The target is a BACK domain-containing protein from Panagrolaimus, possibly just one domain of it: MTYSSKEIISNANIENAIARFKFAHFYRFEPLKKWFFEYIIQNFVEISNSAAFKSLDADLYKPILEELLKQKKII

The starting design is a minibinder of 93 residues: SRMRRRIRRIKRRVRRIRRRVRRLQRRWRRLRRRGGTPEVERRLERLKRIEEALDIIEHQLNIIEDNPQQERFEDTLDYMEDPLDKIEDILDQ

The site is a mostly helical face of the target. Its nonpolar surface runs from F53 and Y61 past L65 and L69 to I74 and I75 in a loop, with charged residues such as K62 and K72 alongside. The binder meets it mainly through helices 2 and 3. All structures and binding effects here come from computation, not from experiment.

## Trial 1: Positions 73 and 75

What do F73->I and D75->N do in the binder's helix 3? They are predicted to diminish binding sharply. F73 lies against the target's A58 and Y61, while D75 only grazes target K62. The variant has no reliable pose, so the lost aromatic ring is only a suspect. The starting sequence remains the working design.

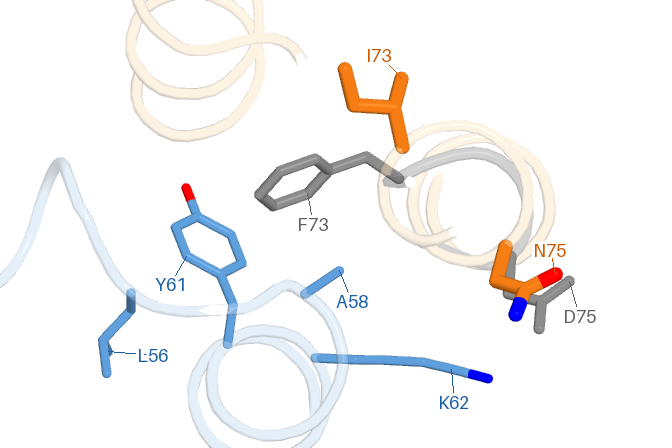
F73->I and D75->N, laid onto the earlier pose near target L56, A58, Y61 and K62, with old side chains gray, new ones orange and target residues blue. Here and below, any dashes link polar atoms that lie close in one sampled model; some don't hold up in repeat predictions, and the text doesn't count them.

## Trial 2: Positions 56 and 67

How does the binder fare with I56->Y and N67->V? The calculation strongly disfavors the pair, and no trustworthy complex emerges. I56 rests on the target's L69 and K72, where tyrosine may be too bulky. In the binder's loop, N67 hydrogen-bonds to the backbone of target K54, which a valine side chain cannot do.

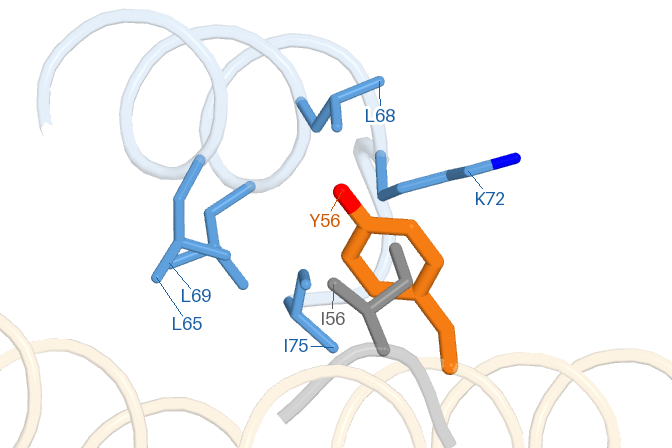
I56->Y beside target L65, L68, L69, K72 and I75.

## Trial 3: Positions 69 and 79

What about Q69->E with Y79->F? Predicted binding hardly changes, so the working design stays. The binder's loop residue 69 gives up a faint touch on target D57. F79 keeps the tyrosine's contacts with target K62, L65, E66 and L69 and adds I75, suggesting that the hydroxyl is dispensable.

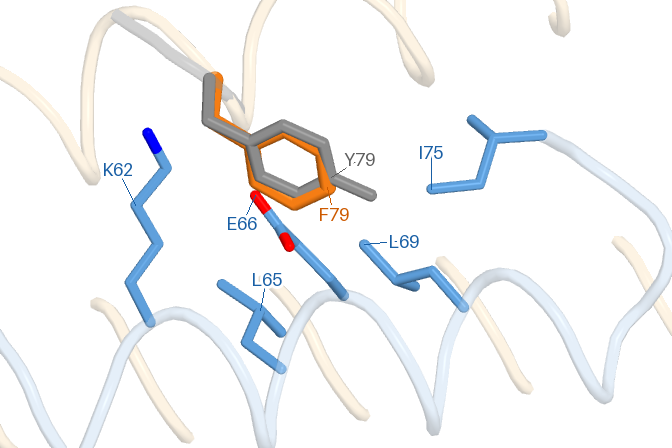
Y79->F among target K62, L65, E66, L69 and I75.

## Trial 4: Positions 79 and 80

What follows from Y79->W and M80->Q? They are expected to reduce affinity greatly, and the pose becomes uncertain. Both original residues cover the target's L65. A larger ring and a polar amide could each disturb that nonpolar fit, but this trial cannot separate them.

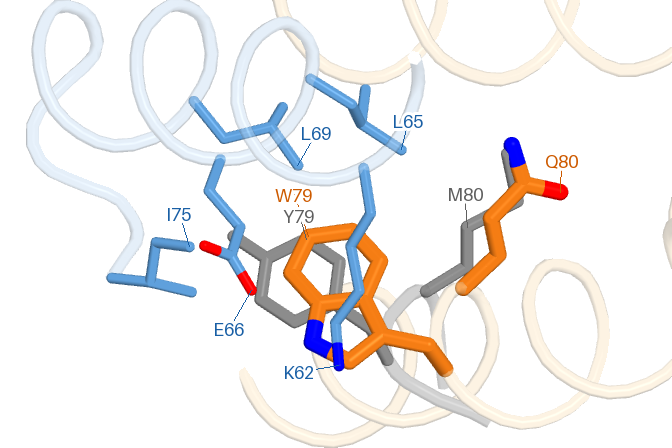
Y79->W and M80->Q near target K62, L65, E66, L69 and I75.

## Trial 5: Positions 60 and 64

How do Q60->L and I64->L play out in helix 2? They are predicted to boost binding substantially, and this becomes the working design. Q60 both touches and hydrogen-bonds to the target's Y61. L60 gives up the bond but keeps the contact and reaches target L65, while L64 stays against Y61 as isoleucine did.

Better burial of this nonpolar patch plausibly outweighs the lost bond, though the replacements share the credit. Elsewhere, binder R49 meets target K72, and binder P83 picks up target L69 as I56 and Y79 let go of it.

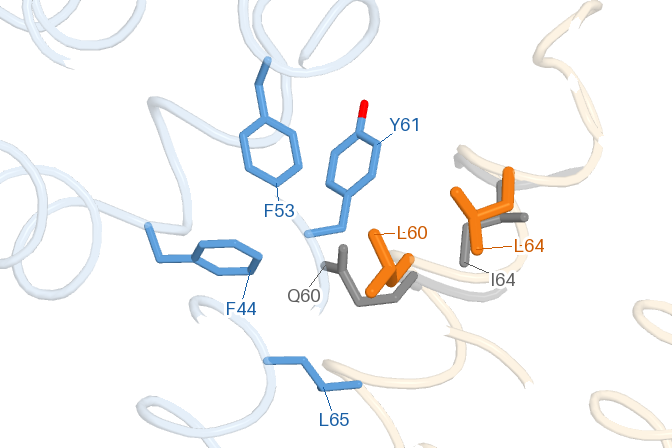
Q60->L and I64->L with target F44, F53, Y61 and L65.

## Trial 6: Positions 63 and 76

What happens with I63->F and T76->M? The predicted effect is negative, and both are dropped. F63 adds the target's Y61 to the isoleucine's contacts with F53 and K54. M76 settles against target Y61, K62 and L65, where threonine only skimmed the surface. But binder L64 loses Y61 and R49 loses its packing against target K72, so the larger side chains may be displacing useful contacts.

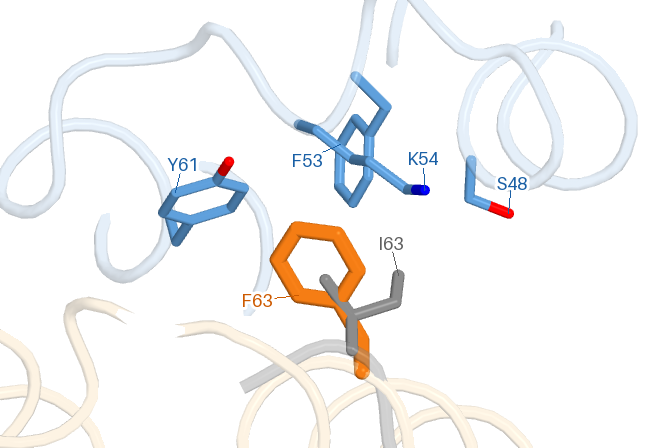
I63->F next to target S48, F53, K54 and Y61.

## Trial 7: Positions 53 and 73

Where do A53->I and F73->H lead? To a steep fall in predicted affinity. I53 extends beyond the alanine's partner, target I74, to L69 and K72, but binder I87 loses I74, perhaps through crowding. The more polar H73 keeps target A58 and loses Y61. A new salt bridge from binder R72 to target D57 does not make up the difference.

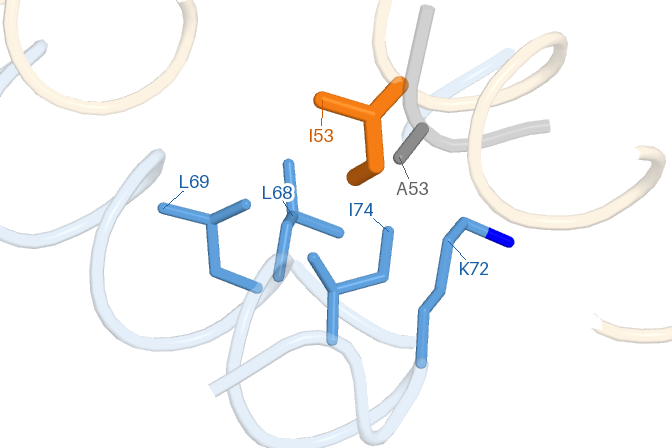
A53->I with target L68, L69, K72 and I74.

## Trial 8: Positions 49 and 79

What is the effect of R49->F with Y79->N? The pair is predicted to weaken binding severely, leaving no dependable pose. R49 lies along the target's K72 and K73 and hydrogen-bonds to the K72 backbone, a bond phenylalanine cannot supply. Asparagine at 79 is small and polar, and probably a poor cover for target L65.

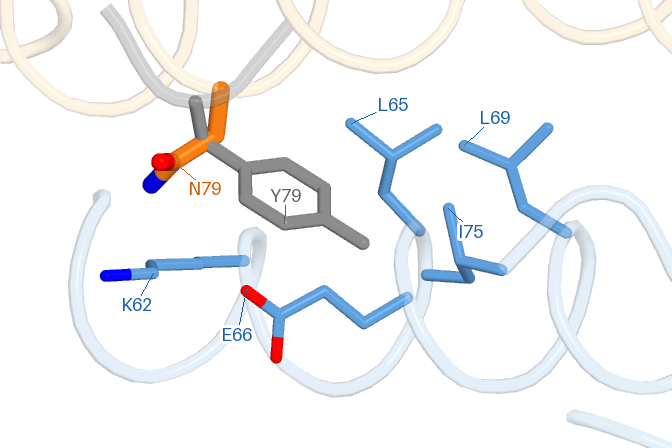
Y79->N near target K62, L65, E66, L69 and I75.

## Trial 9: Positions 52 and 75

How does the calculation rate E52->I and D75->L? It disfavors them heavily. I52 still touches the target's K72 but cannot form the glutamate's salt bridge, and binder R49 stops packing against that lysine. L75 finds no lasting partner. Leaving K72's charge without a polar partner at 52 is a likely cost.

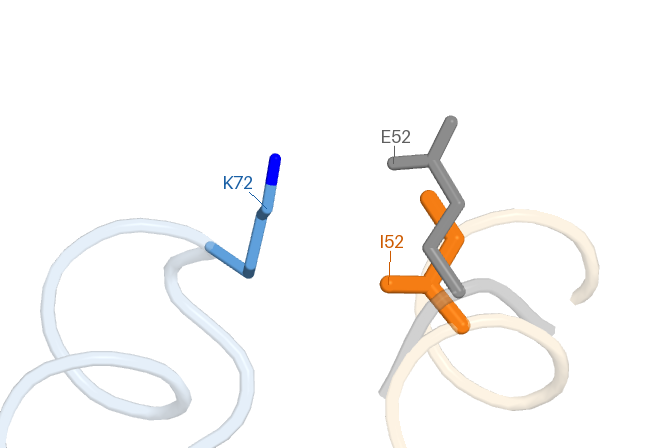
E52->I beside target K72.

## Trial 10: Positions 75 and 86

What comes of D75->W and K86->G? The predicted effect is strongly negative, with no convincing placement on the target. The original residues only brush target K62 and I74, respectively, so contacts explain little. Glycine may destabilize helix 3, and tryptophan is a large nonpolar group for an edge position.

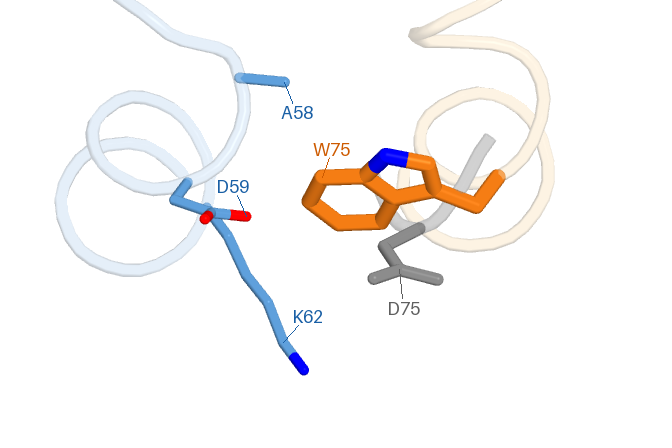
D75->W near target A58, D59 and K62.

## Trial 11: Positions 49 and 79

What if both become tryptophan, through R49->W and Y79->W? Affinity is expected to drop a long way. W49 keeps the target's K73 but loses K72, including the backbone hydrogen bond. W79 adds target L69 and I75 to K62, L65 and E66, and binder I63 gains target Y61. Touching more of the target is evidently no guarantee of a better prediction.

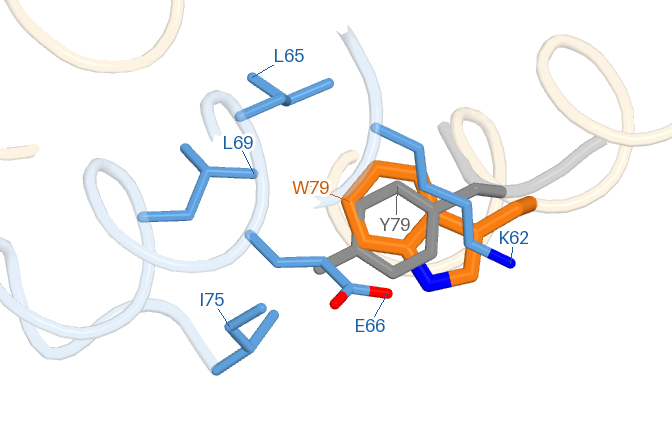
Y79->W among target K62, L65, E66, L69 and I75.

## Trial 12: Positions 52 and 75

How do E52->Q and D75->E compare with the working design? The calculation finds them about level, and neither is adopted. Q52 trades the salt bridge with target K72 for a hydrogen bond, while the longer E75 forms a salt bridge with target K62. Either a neutral polar partner suffices for K72, or a loss and a gain cancel.

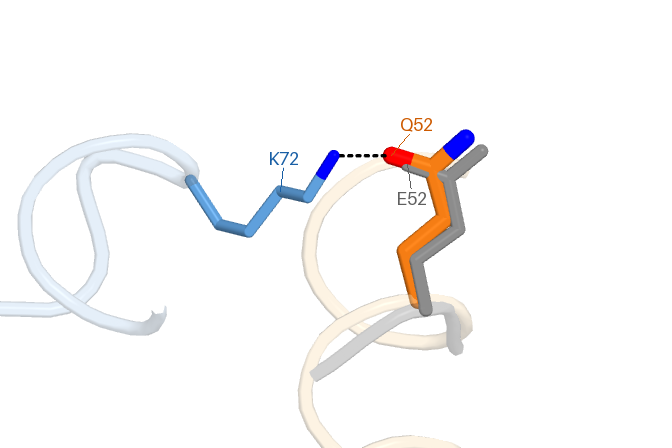
E52->Q beside target K72.

## Trial 13: Positions 57 and 63

What do I57->V and I63->M bring? They are predicted to diminish binding greatly. I57 sits against the target's L69, whereas the shorter valine scarcely reaches L65 or L69. M63 keeps target F53 and K54 and adds Y61, while binder L64 loses Y61. The same exchange accompanies F63, hinting that isoleucine leaves its neighbor more room.

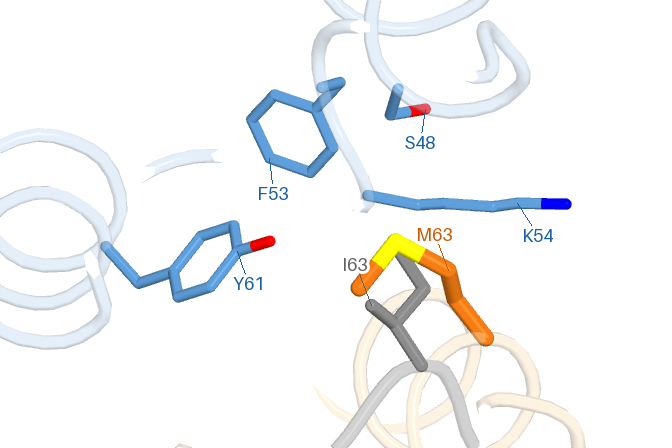
I63->M next to target S48, F53, K54 and Y61.

## Trial 14: Positions 64 and 73

How does the design respond to L64->R and F73->W? The pair is expected to reduce affinity. R64 leaves the target's Y61 to hydrogen-bond with the K54 backbone, and W73 holds neither of the phenylalanine's partners, A58 and Y61. Binder N67, Q70 and T76 gain contacts, but Y79 and M80 both come off target L65. Thinner nonpolar coverage may be the cause.

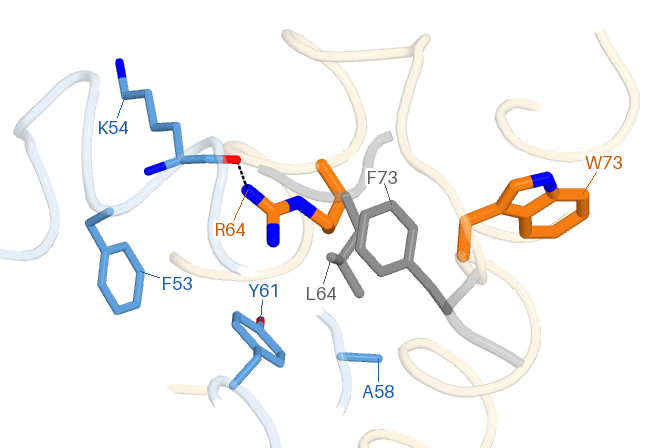
L64->R and F73->W with target F53, K54, A58 and Y61.

## Trial 15: Positions 59 and 64

What about H59->F together with L64->H? The calculation disfavors them by a wide margin and cannot settle on a pose. H59 touches the target's F44 and hydrogen-bonds to S48, a bond phenylalanine cannot make. Histidine at 64 puts a polar ring where leucine met target Y61. Either could be responsible.

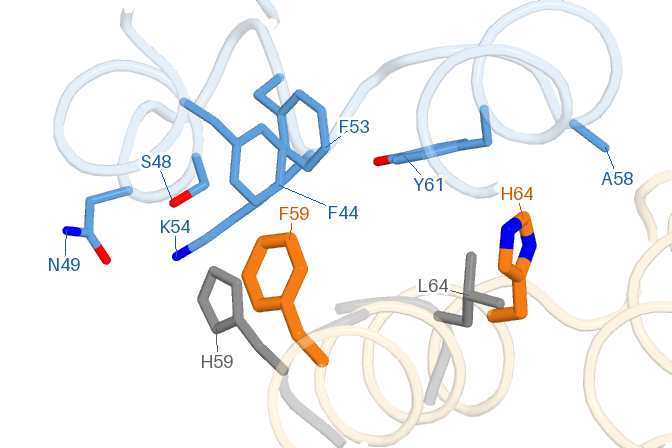
H59->F and L64->H near target F44, S48, N49, F53, K54, A58 and Y61.

## Trial 16: Positions 56 and 86

What results from I56->M and K86->Y? They are predicted to weaken binding. M56 keeps the isoleucine's contacts with target L68 and K72, Y86 meets target I74 more fully than lysine did, and binder Y79 regains target L69. These contacts do not account for the decline.

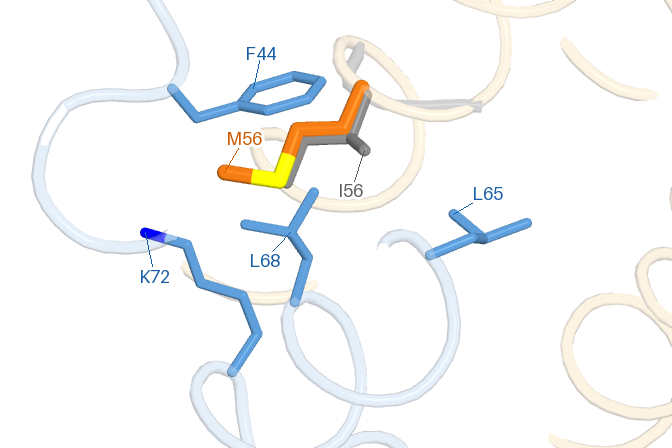
I56->M among target F44, L65, L68 and K72.

## Trial 17: Positions 49 and 73

How do R49->E and F73->W perform? They are expected to enhance affinity, and both enter the working design. Yet each touches the target less: E49 only grazes K72, and W73 leaves Y61 and just brushes A58. Instead, binder R46 takes up hydrogen bonding to the backbones of target K72 and K73, and binder I56 gains target F44.

The benefit may be indirect, with glutamate also suiting the nearby lysines' positive charge. Since F73->W appears in the disfavored trial 14 too, its effect may depend on its partner, and neither replacement can claim this gain alone.

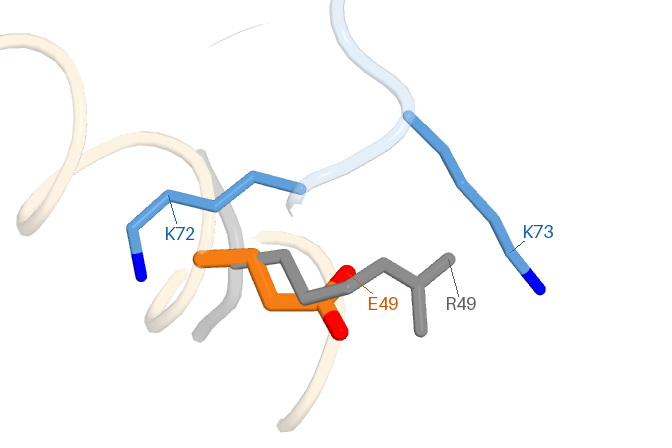
R49->E beside target K72 and K73.

## Trial 18: Positions 75 and 76

What do D75->Q and T76->N do in helix 3? The predicted effect is large and negative, so they are not kept. Q75 loses the light touch on target K62. N76 contacts target A58 but lacks the threonine's hydrogen bond to its backbone. On helix 2, I56 loses target F44, I57 loses L65, and H59 loses its bond to the S48 backbone, suggesting a wider shift in the fit.

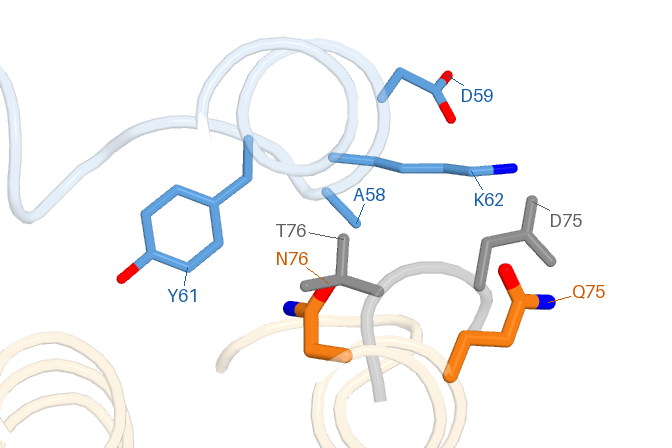
T76->N and D75->Q near target A58, D59, Y61 and K62.

## What the target wants

The best design overall comes from trial 17 and carries R49->E, Q60->L, I64->L and F73->W. It has a confidently modelled interface and is predicted to bind far better than the start: SRMRRRIRRIKRRVRRIRRRVRRLQRRWRRLRRRGGTPEVERRLERLKEIEEALDIIEHLLNILEDNPQQERWEDTLDYMEDPLDKIEDILDQ

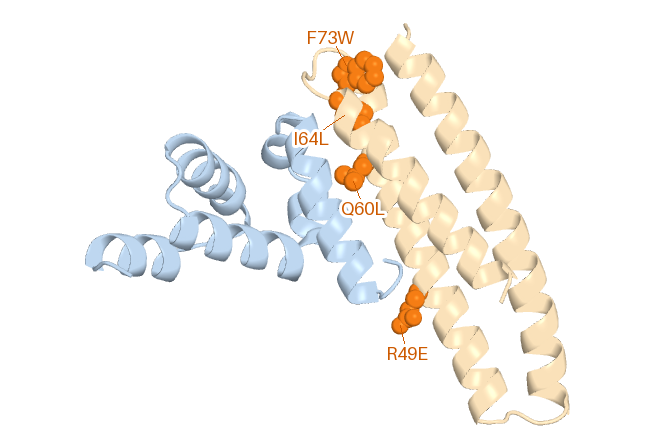
The final complex, with the target pale blue, the binder pale orange and side chains that differ from the start as orange spheres.

The predictions favor a closely fitted nonpolar center. Binder L60, I63 and L64 gather around the target's Y61, with the first two also meeting F53. Binder I57, L60, M80 and Y79 cover target L65, and either tyrosine or phenylalanine appears to suit position 79. Binder I56 reaches target F44 and L68, while A53, P83, K86, I87 and I90 line the stretch at target L69, I74 and I75.

Around that center, the predictions favor matched polar partners. Binder E52 and R46 hold target K72, H59 bonds to target S48, and T76 to the backbone of target A58. In the binder's loop, Q70 and E71 add hydrogen bonds, and R72 forms salt bridges with target D57 and D59.

Because replacements come in pairs, the cautions are tentative. The calculation disfavors variants with extra bulk at binder positions 53, 56, 63 or 79, a shorter side chain at 57, polar residues at 64 or 80, aromatics at 49, or nonpolar residues at 52, 59 or 75. It prefers aliphatic side chains that fit the center without crowding their neighbors, with hydrogen-bonding and charged groups at the rim.